# Mutations at the interface of an antibody Fv and a Rhizobium DUF1344 protein

The target was a DUF1344 domain-containing protein from Rhizobium, and the sequence used may represent one domain of it.

Target sequence: MITAAMLVLAPISAASAAQTSGTITAISKNADTITLSDGKTYSLPEGIEDTKLRVGDKVKLTYADKGGKAVISHVIPQK

The site combined strand residues with neighbouring loops, mainly near the target's C-terminus. The binder was an antibody Fv, with its heavy and light chains each numbered sequentially.

Starting binder: VH: QVQLVETGGGLVQPGGSLRLSCEASEITISKYDMTWVRQAPGKGLEWVSLITRDGTTYLSDSLKGRFTVSRDNSKNTMNLEMNSLRAGDTAVYYCARLSFLGPGLIDVWGQGTTVTVSS VL: AIQLTQSPSSLSASVGDRVTITCQATHDILTPLNWYQQKPGKAPKLLIYDADNLHTGVPSRFSGSGFGTTFTFTISSLQPEDIATYFCHQSLENPQIFGPGTKVEIK

Predicted complex (target, then binder):
């Protein structure tokens, strides 16, 4: 379980969000998941339509483990 | 075009209560995390609260016990209930949508509704 | 909580000038530092996110840079429509904090 906080919070915070960076190597046909260059697959939330993801994009992801899946909360473009 | 419209502002006496509503158009609010930000006259921006799409709430520490953020996805609204109002709560209150492009990142702002707390 | 300062608090420049605003944080915030423009009587508008990403539709004369505790916002060639107050914003952690703002005027 990843317990690292994405936010630096007061001592009692237990954020279960994690961060990773990589290049998108695959996007599922229904845009439900993306796979990064680390070989891991992450689930896209509904409503991600306000970002345009493409294979080859360099991104930083924030995600949390929900129901055994790594569910993305944010996708941040990298240069 | 995406729009957020705040209502419920007005003049209120100290100790009073108001309920602000934020209605979204051209987006389904249940897909987004939402936030309230306020701005006192002639002052900067102050974060008030955040509600995630799954209903988790965060509130500025100085406002806990007085303010409550909620959402009503069936009405496509976010609400801010404000109790025990003080002169220091006088501000324009903005509702705002958070972007997937970054944590806490605001990409759509409402036009604001004015709350005046005066004796 | 993380505090932000901005310098200068105000500035006056000519059309075409390069304008630079600095935001300082009391704690390392890595990169979630965002910049907003607020014109008089209007709601803020997102310009730059995560230190150096230009938001869609924002003119290329706007840019940002920085990491950690020091961040810079630049208008490469000031235009009349850039009269506004500019705010930095840390979104690494709650409570989120906005800088006090920098008012930009035309000479």
């Amino acid at each position: 379980m990843i317990t690292a906080a994405m936010l630096v919070l007061a001592p009692i915070s237990a954020a279960s969000a994690a961060q990773t960076s990589g290049t998108i190597t695959a996007i599922s046909k229904n845009a439900d998941t993306i796979t990064l260059s680390d070989g891991k697959t992450y689930s896209l939330p509904e409503g991600i339509e306000d970002t345009k993801l493409r294979v080859g994009d360099k991104v930083k992801l924030t995600y949390a483990d929900k129901g055994g899946k790594a569910v993305i909360s944010h996708v941040i473009p990298q240069k | 075009q995406v729009q957020l419209v705040e209502t419920g502002g007005g003049l209120v006496q100290p100790g009073g209560s108001l309920r602000l509503s934020c209605e979204a158009s051209e987006i389904t609010i249940s897909k987004y995390d939402m936030t309230w930000v306020r701005q006192a006259p002639g002052k900067g921006l102050e974060w008030v609260s955040l509600i995630t799409r799954d209903g988790t709430t965060y509130l500025s520490d100085s406002l806990k016990g007085r303010f409550t953020v909620s959402r009503d996805n069936s009405k496509n609204t976010m609400n801010l209930e404000m109790n025990s109002l003080r002169a220091g709560d006088t501000a324009v209150y903005y509702c705002a949508r958070l972007s997937f492009l970054g944590p806490g990142l605001i990409d759509v702002w409402g036009q604001g509704t004015t709350v005046t707390v005066s004796s | 909580a993380i505090q932000l300062t901005q310098s200068p608090s105000s500035l006056s420049a000519s059309v075409g000038d390069r304008v630079t605003i600095t935001c300082q944080a009391t704690h390392d915030i890595l990169t979630p530092l965002n910049w907003y423009q607020q014109k008089p009587g209007k709601a803020p508008k997102l310009l730059i996110y995560d230190a150096d990403n230009l938001h869609t539709g924002v003119p290329s004369r706007f840019s940002g840079s920085g990491f950690g505790t020091t961040f810079t916002f630049t208008i490469s060639s000031l235009q009349p429509e850039d009269i506004a107050t500019y705010f930095c914003h840390q979104s690494l952690e709650n409570p989120q904090i906005f800088g006090p703002g920098t008012k930009v005027e035309i000479k």

All structures and binding effects described here were computed, and none was measured experimentally.

In the starting model, heavy Phe100 in CDR-H3 lay against target Ile48 and formed a backbone-to-backbone hydrogen bond with target Val75. Light CDR-L2 and the adjacent Tyr49 met target Ile76, Pro77 and Lys79, while light Asp50 formed a salt bridge with target Lys60. Each design was compared with the parent sequence, meaning the best one obtained up to that point.

## CDR-L1 and the target strands

Light Pro32→Tyr was predicted to bind more tightly. The proline had made no stable contact, whereas the tyrosine hydrogen-bonded to target Gln19, presumably because its longer, hydroxyl-tipped side chain could span the gap. The binder shifted, and heavy Lys31 lost its contact with target Gly47. This design became the parent sequence.

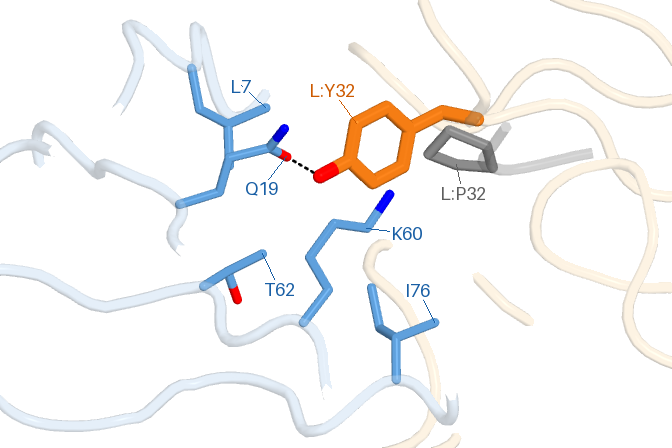
Light Pro32→Tyr near target Gln19, Lys60 and Ile76, with the old side chain in gray, the new one in orange and target residues in blue. Throughout, dashed lines are the polar contacts of just the one model drawn; the text follows the consensus of the predictions, so the two can differ.

## CDR-H3, CDR-L2 and the heavy-chain periphery

The predicted effect of heavy Phe100→Ile was strongly negative. Phenylalanine had supplied the contact with target Ile48 and the backbone bond to Val75, and with isoleucine the complex could not be modelled reliably. In this background, the smaller, branched side chain may have seated the loop less well.

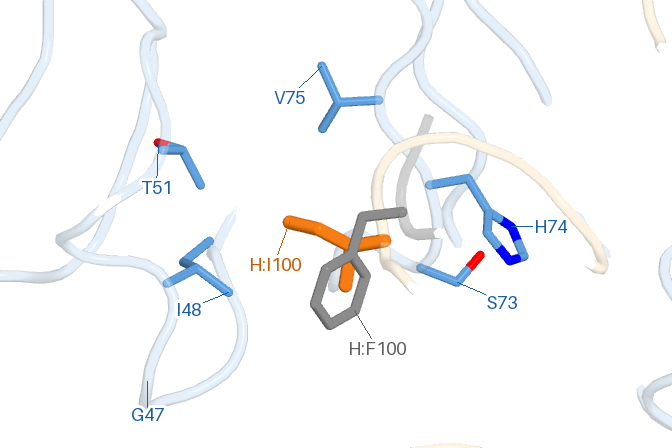
Heavy Phe100→Ile beside target Ile48, His74 and Val75.

Light Asn53→Thr was predicted to bind far more weakly. The asparagine in CDR-L2 had hydrogen-bonded to the backbone of target Pro77, and the variant had no dependable binding orientation. Threonine is also polar, but may have been too short to reach that carbonyl.

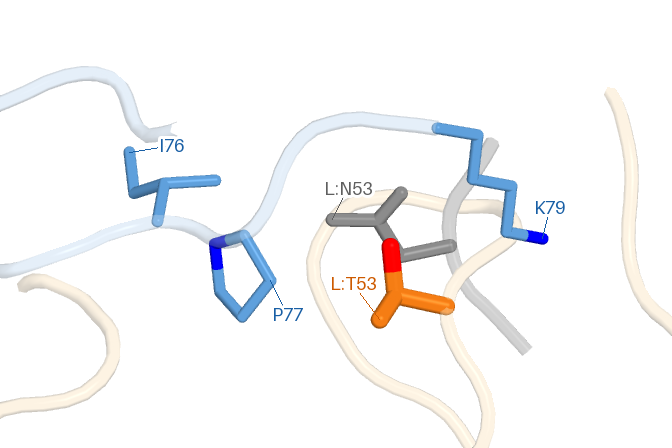
Light Asn53→Thr with target Ile76, Pro77 and Lys79.

Heavy Asp33→Glu/Leu101→Phe was predicted to be highly damaging. Asp33 in CDR-H1 had no persistent target contact, while Leu101 in CDR-H3 had rested on target Pro77. No credible complex emerged. A bulky ring might have crowded the proline, although the two mutations could not be separated.

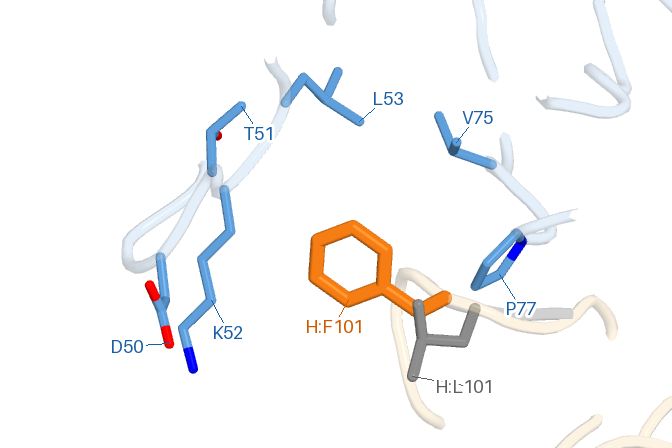
Heavy Leu101→Phe near target Lys52, Val75 and Pro77.

Heavy Asp33→Val alone had a large negative predicted effect and left the binder's placement uncertain. Since the aspartate had not steadily engaged the target, the contacts did not explain this result. A polar residue here may have helped to organise the antibody's own loops.

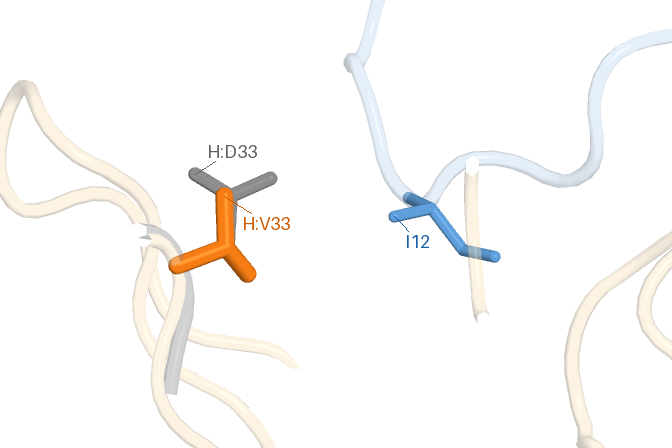
Heavy Asp33→Val laid onto the parent's pose, with target Ile12.

With heavy Leu101→Met, predicted binding was much weaker, and no reliable arrangement replaced the one in which leucine met target Pro77. Methionine is similarly hydrophobic but unbranched and more flexible. Together with the phenylalanine design, this suggested that leucine's shape mattered.

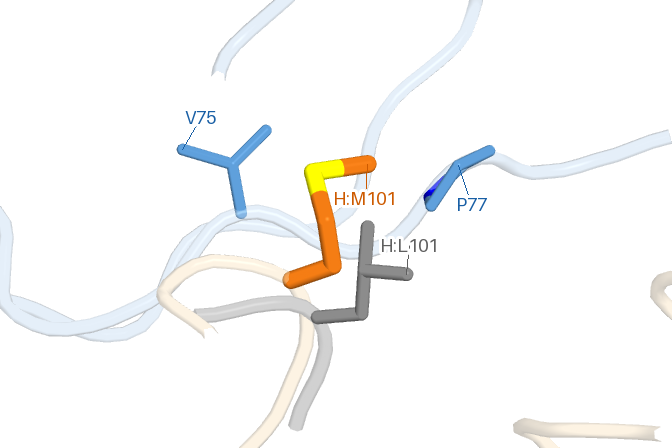
Heavy Leu101→Met with target Val75 and Pro77.

Heavy Tyr58→Val was predicted to be tolerated, with essentially no change. The CDR-H2 tyrosine had only grazed target Pro11, Ile12 and Ser13, and valine made no lasting contact, so the ring probably contributed little. The parent sequence was kept.

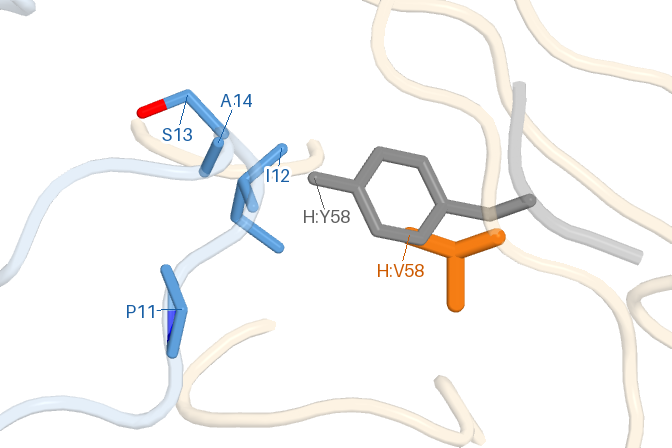
Heavy Tyr58→Val near target Pro11, Ile12 and Ser13.

Heavy Asp33→Glu combined with light Asn53→Tyr was predicted to bind much more weakly. The design could not be placed on the target with confidence. Replacing the amide that bonded to target Pro77 was a plausible cause, consistent with the threonine result, but a contribution from heavy Glu33 could not be excluded.

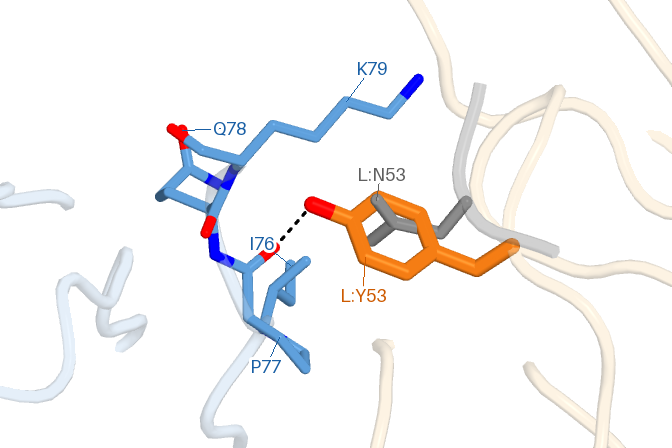
Light Asn53→Tyr alongside target Ile76, Pro77, Gln78 and Lys79.

## The CDR-L1 edge

Light Leu30→Glu was predicted to be advantageous. Leucine had made no consistent contact, and glutamate only brushed target Gln19. The clearer changes lay elsewhere: light Tyr32 now lay against target Lys60 and hydrogen-bonded to it, and heavy Lys31 regained target Gly47. An acidic residue may have suited this polar, lysine-bearing surface and acted indirectly. The mutation was carried forward.

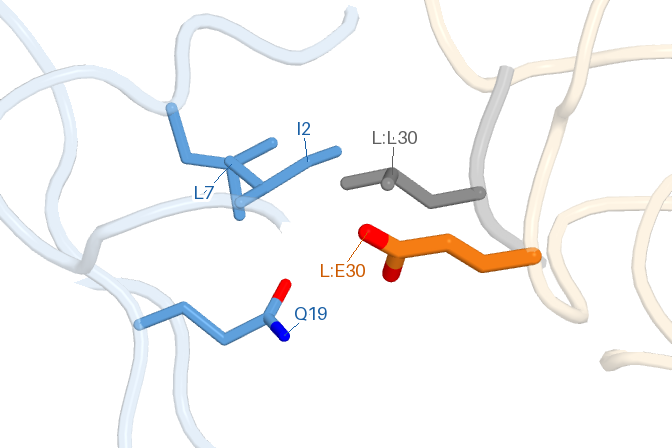
Light Leu30→Glu with target Ile2, Leu7 and Gln19.

## CDR-H1, CDR-H3 and the target loop around Ile48

For heavy Lys31→His/Leu98→Asn/Phe100→Ile, the predicted effect was positive. His31 lay against target Glu46 as well as Gly47, while position 98 stayed clear of the target. Ile100 retained the backbone bond to target Val75 and nestled among Pro45, Ile48 and Val75, a nonpolar patch suited to an aliphatic side chain.

As the binder repositioned, heavy Tyr32 gained contact with target Ile48, and heavy Leu101 moved from target Pro77 to Val75. Light Thr31 lost its hydrogen bond to target Lys60, and light Tyr32 ceased to pack against that lysine. Phe100→Ile had been damaging on its own in an earlier parent, so its effect apparently depended on the surrounding sequence. No single mutation could be credited, and all three entered the parent sequence.

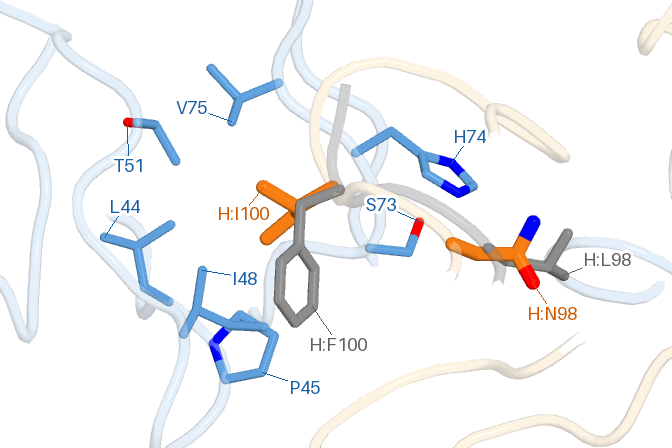
Heavy Leu98→Asn/Phe100→Ile near target Pro45, Ile48 and Val75.

Heavy Ile100→Phe/Asp107→Gln was predicted to bind more weakly. The restored ring kept the backbone bond and spread further, adding target Leu44, Thr51, Ile72, Ser73 and His74, whereas position 107 contacted the target in neither form. The binder shifted, returning heavy Leu101 from target Val75 to Pro77. Heavy His31 gained a hydrogen bond to the backbone of target Glu46, and light Thr31 recovered its bond to target Lys60. More contact therefore did not mean better predicted binding. Either the ring fitted this background less well or losing the charge at 107 disturbed CDR-H3.

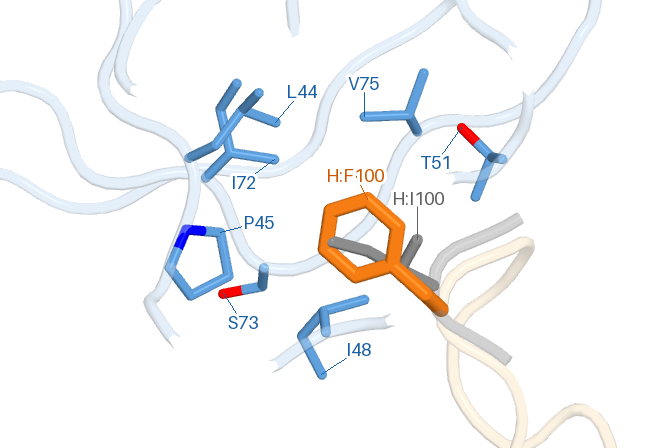
Heavy Ile100→Phe among target Leu44, Pro45, Ile48, Ile72 and Val75.

## CDR-H1, CDR-L3 and the target's N-terminal segment

Heavy Tyr32→His with light Asn94→Pro/Gln96→Thr was predicted to be neutral. Heavy Tyr32 had lain against target Ile48 and hydrogen-bonded to the backbone of Gly47 and Glu49, whereas histidine only skimmed Gly47 and Ile48. In CDR-L3, position 94 exchanged target Thr3 and Leu7 for Leu9, and position 96 traded Leu7 for a faint contact with Ile12. The binder moved, and heavy Leu101 left target Val75. These changes may have been minor or may have offset one another, and they were not adopted.

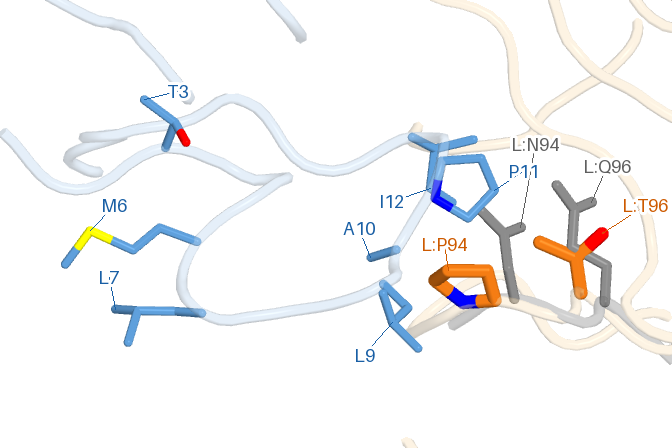
Light Asn94→Pro/Gln96→Thr with target Thr3, Leu7, Leu9 and Ile12.

Heavy Tyr32→His/Asp33→Glu was predicted to bind more tightly. His32 again gave up the tyrosine's hydrogen bonds for slight contact with target Gly47 and Ile48. The binder shifted, and position 33 went from grazing target Leu7 to grazing His74. Such marginal contacts did not account for the gain. Glu33 had appeared in two damaging designs, but each also altered heavy Leu101 or light Asn53, which pointed to those partners as the likelier causes. Both mutations joined the parent sequence.

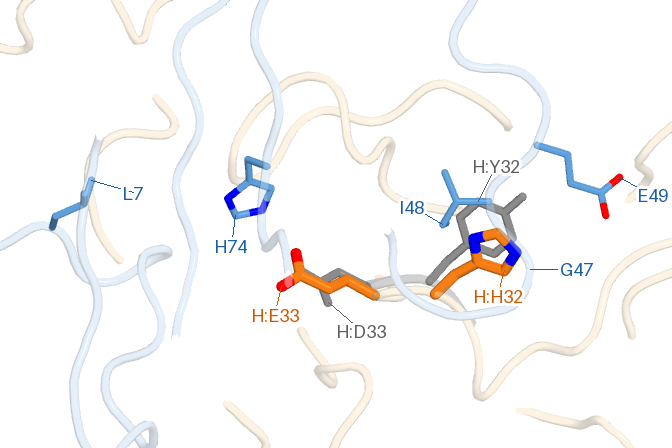
Heavy Tyr32→His/Asp33→Glu near target Gly47, Ile48, Glu49 and His74.

Light Ser91→Phe had a sharply negative predicted effect. The CDR-L3 serine had no steady target contact, yet the variant yielded no trustworthy complex. The contacts offered no explanation, though a large ring might have crowded neighbouring antibody loops.

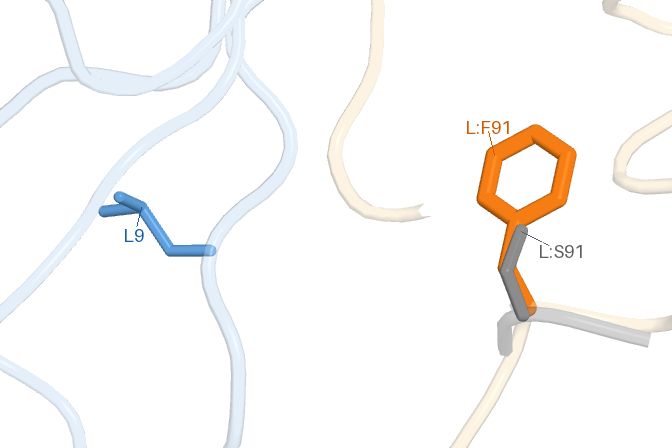
Light Ser91→Phe with target Leu9.

## CDR-H2 and CDR-H3

Heavy Thr56→Ser left predicted binding about unchanged. Neither residue engaged the target consistently, so removing a methyl group from this CDR-H2 position probably mattered little. Threonine was retained.

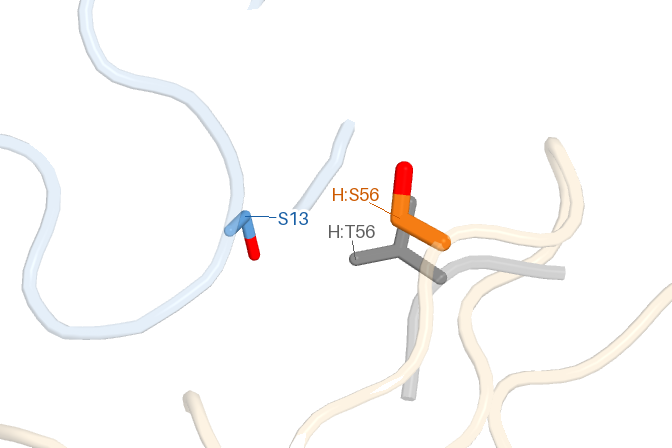
Heavy Thr56→Ser with target Ser13.

Heavy Ile100→Phe/Gly102→Trp was predicted to be severely damaging, with no convincing bound arrangement. Ile100 had fitted against target Pro45, Ile48, Ile72 and Val75, and Gly102 had lightly touched His74 and Ile76. Because phenylalanine at 100 had been compatible with a complex before, tryptophan was the likelier problem, through its bulk or the loss of glycine's flexibility. It was not tested alone.

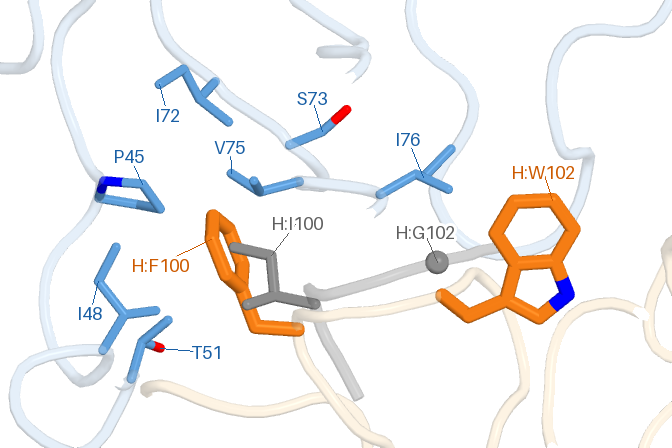
Heavy Ile100→Phe/Gly102→Trp near target Pro45, Ile48, Val75 and Ile76.

## The resulting interface

The best design was the one obtained with heavy Tyr32→His/Asp33→Glu. In all, it carried heavy Lys31→His/Tyr32→His/Asp33→Glu/Leu98→Asn/Phe100→Ile and light Leu30→Glu/Pro32→Tyr. It was predicted to bind far more tightly than the starting Fv, and its interface was modelled with confidence.

Final binder: VH: QVQLVETGGGLVQPGGSLRLSCEASEITISHHEMTWVRQAPGKGLEWVSLITRDGTTYLSDSLKGRFTVSRDNSKNTMNLEMNSLRAGDTAVYYCARNSILGPGLIDVWGQGTTVTVSS VL: AIQLTQSPSSLSASVGDRVTITCQATHDIETYLNWYQQKPGKAPKLLIYDADNLHTGVPSRFSGSGFGTTFTFTISSLQPEDIATYFCHQSLENPQIFGPGTKVEIK

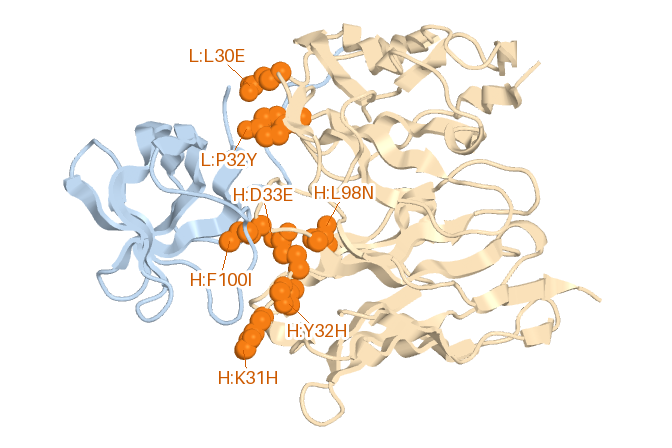
The whole final complex, with the target in pale blue, the binder in pale orange and side chains that differ from the start as orange spheres.

## What the predictions favored

The predictions favored a hydrophobic CDR-H3 tip. Heavy Ile100 occupied the patch formed by target Pro45, Ile48, Ile72 and Val75 and paired its backbone with Val75, although isoleucine was favored only alongside other mutations. Heavy Leu101 and Pro103 covered target Val75 and His74, while heavy His31 met target Glu46 and Gly47, and heavy Arg53 lay against target Pro45.

On the light chain, the models favored a long hydrogen-bonding side chain at 32, where tyrosine reached target Gln19 and Lys60, with glutamate nearby at 30. They also favored the amide of Asn53 for the backbone of target Pro77. Light Tyr49, Asp50 and Asp52, never varied, met target Pro77, Ile76 and Lys79, respectively.

The predictions argued against replacing heavy Leu101 or light Asn53, and against valine at heavy 33, where an acidic residue was retained. They also disfavored a bulky ring at light 91 and probably at heavy 102. Heavy 56 and 58 tolerated the smaller residues tried, without predicted benefit.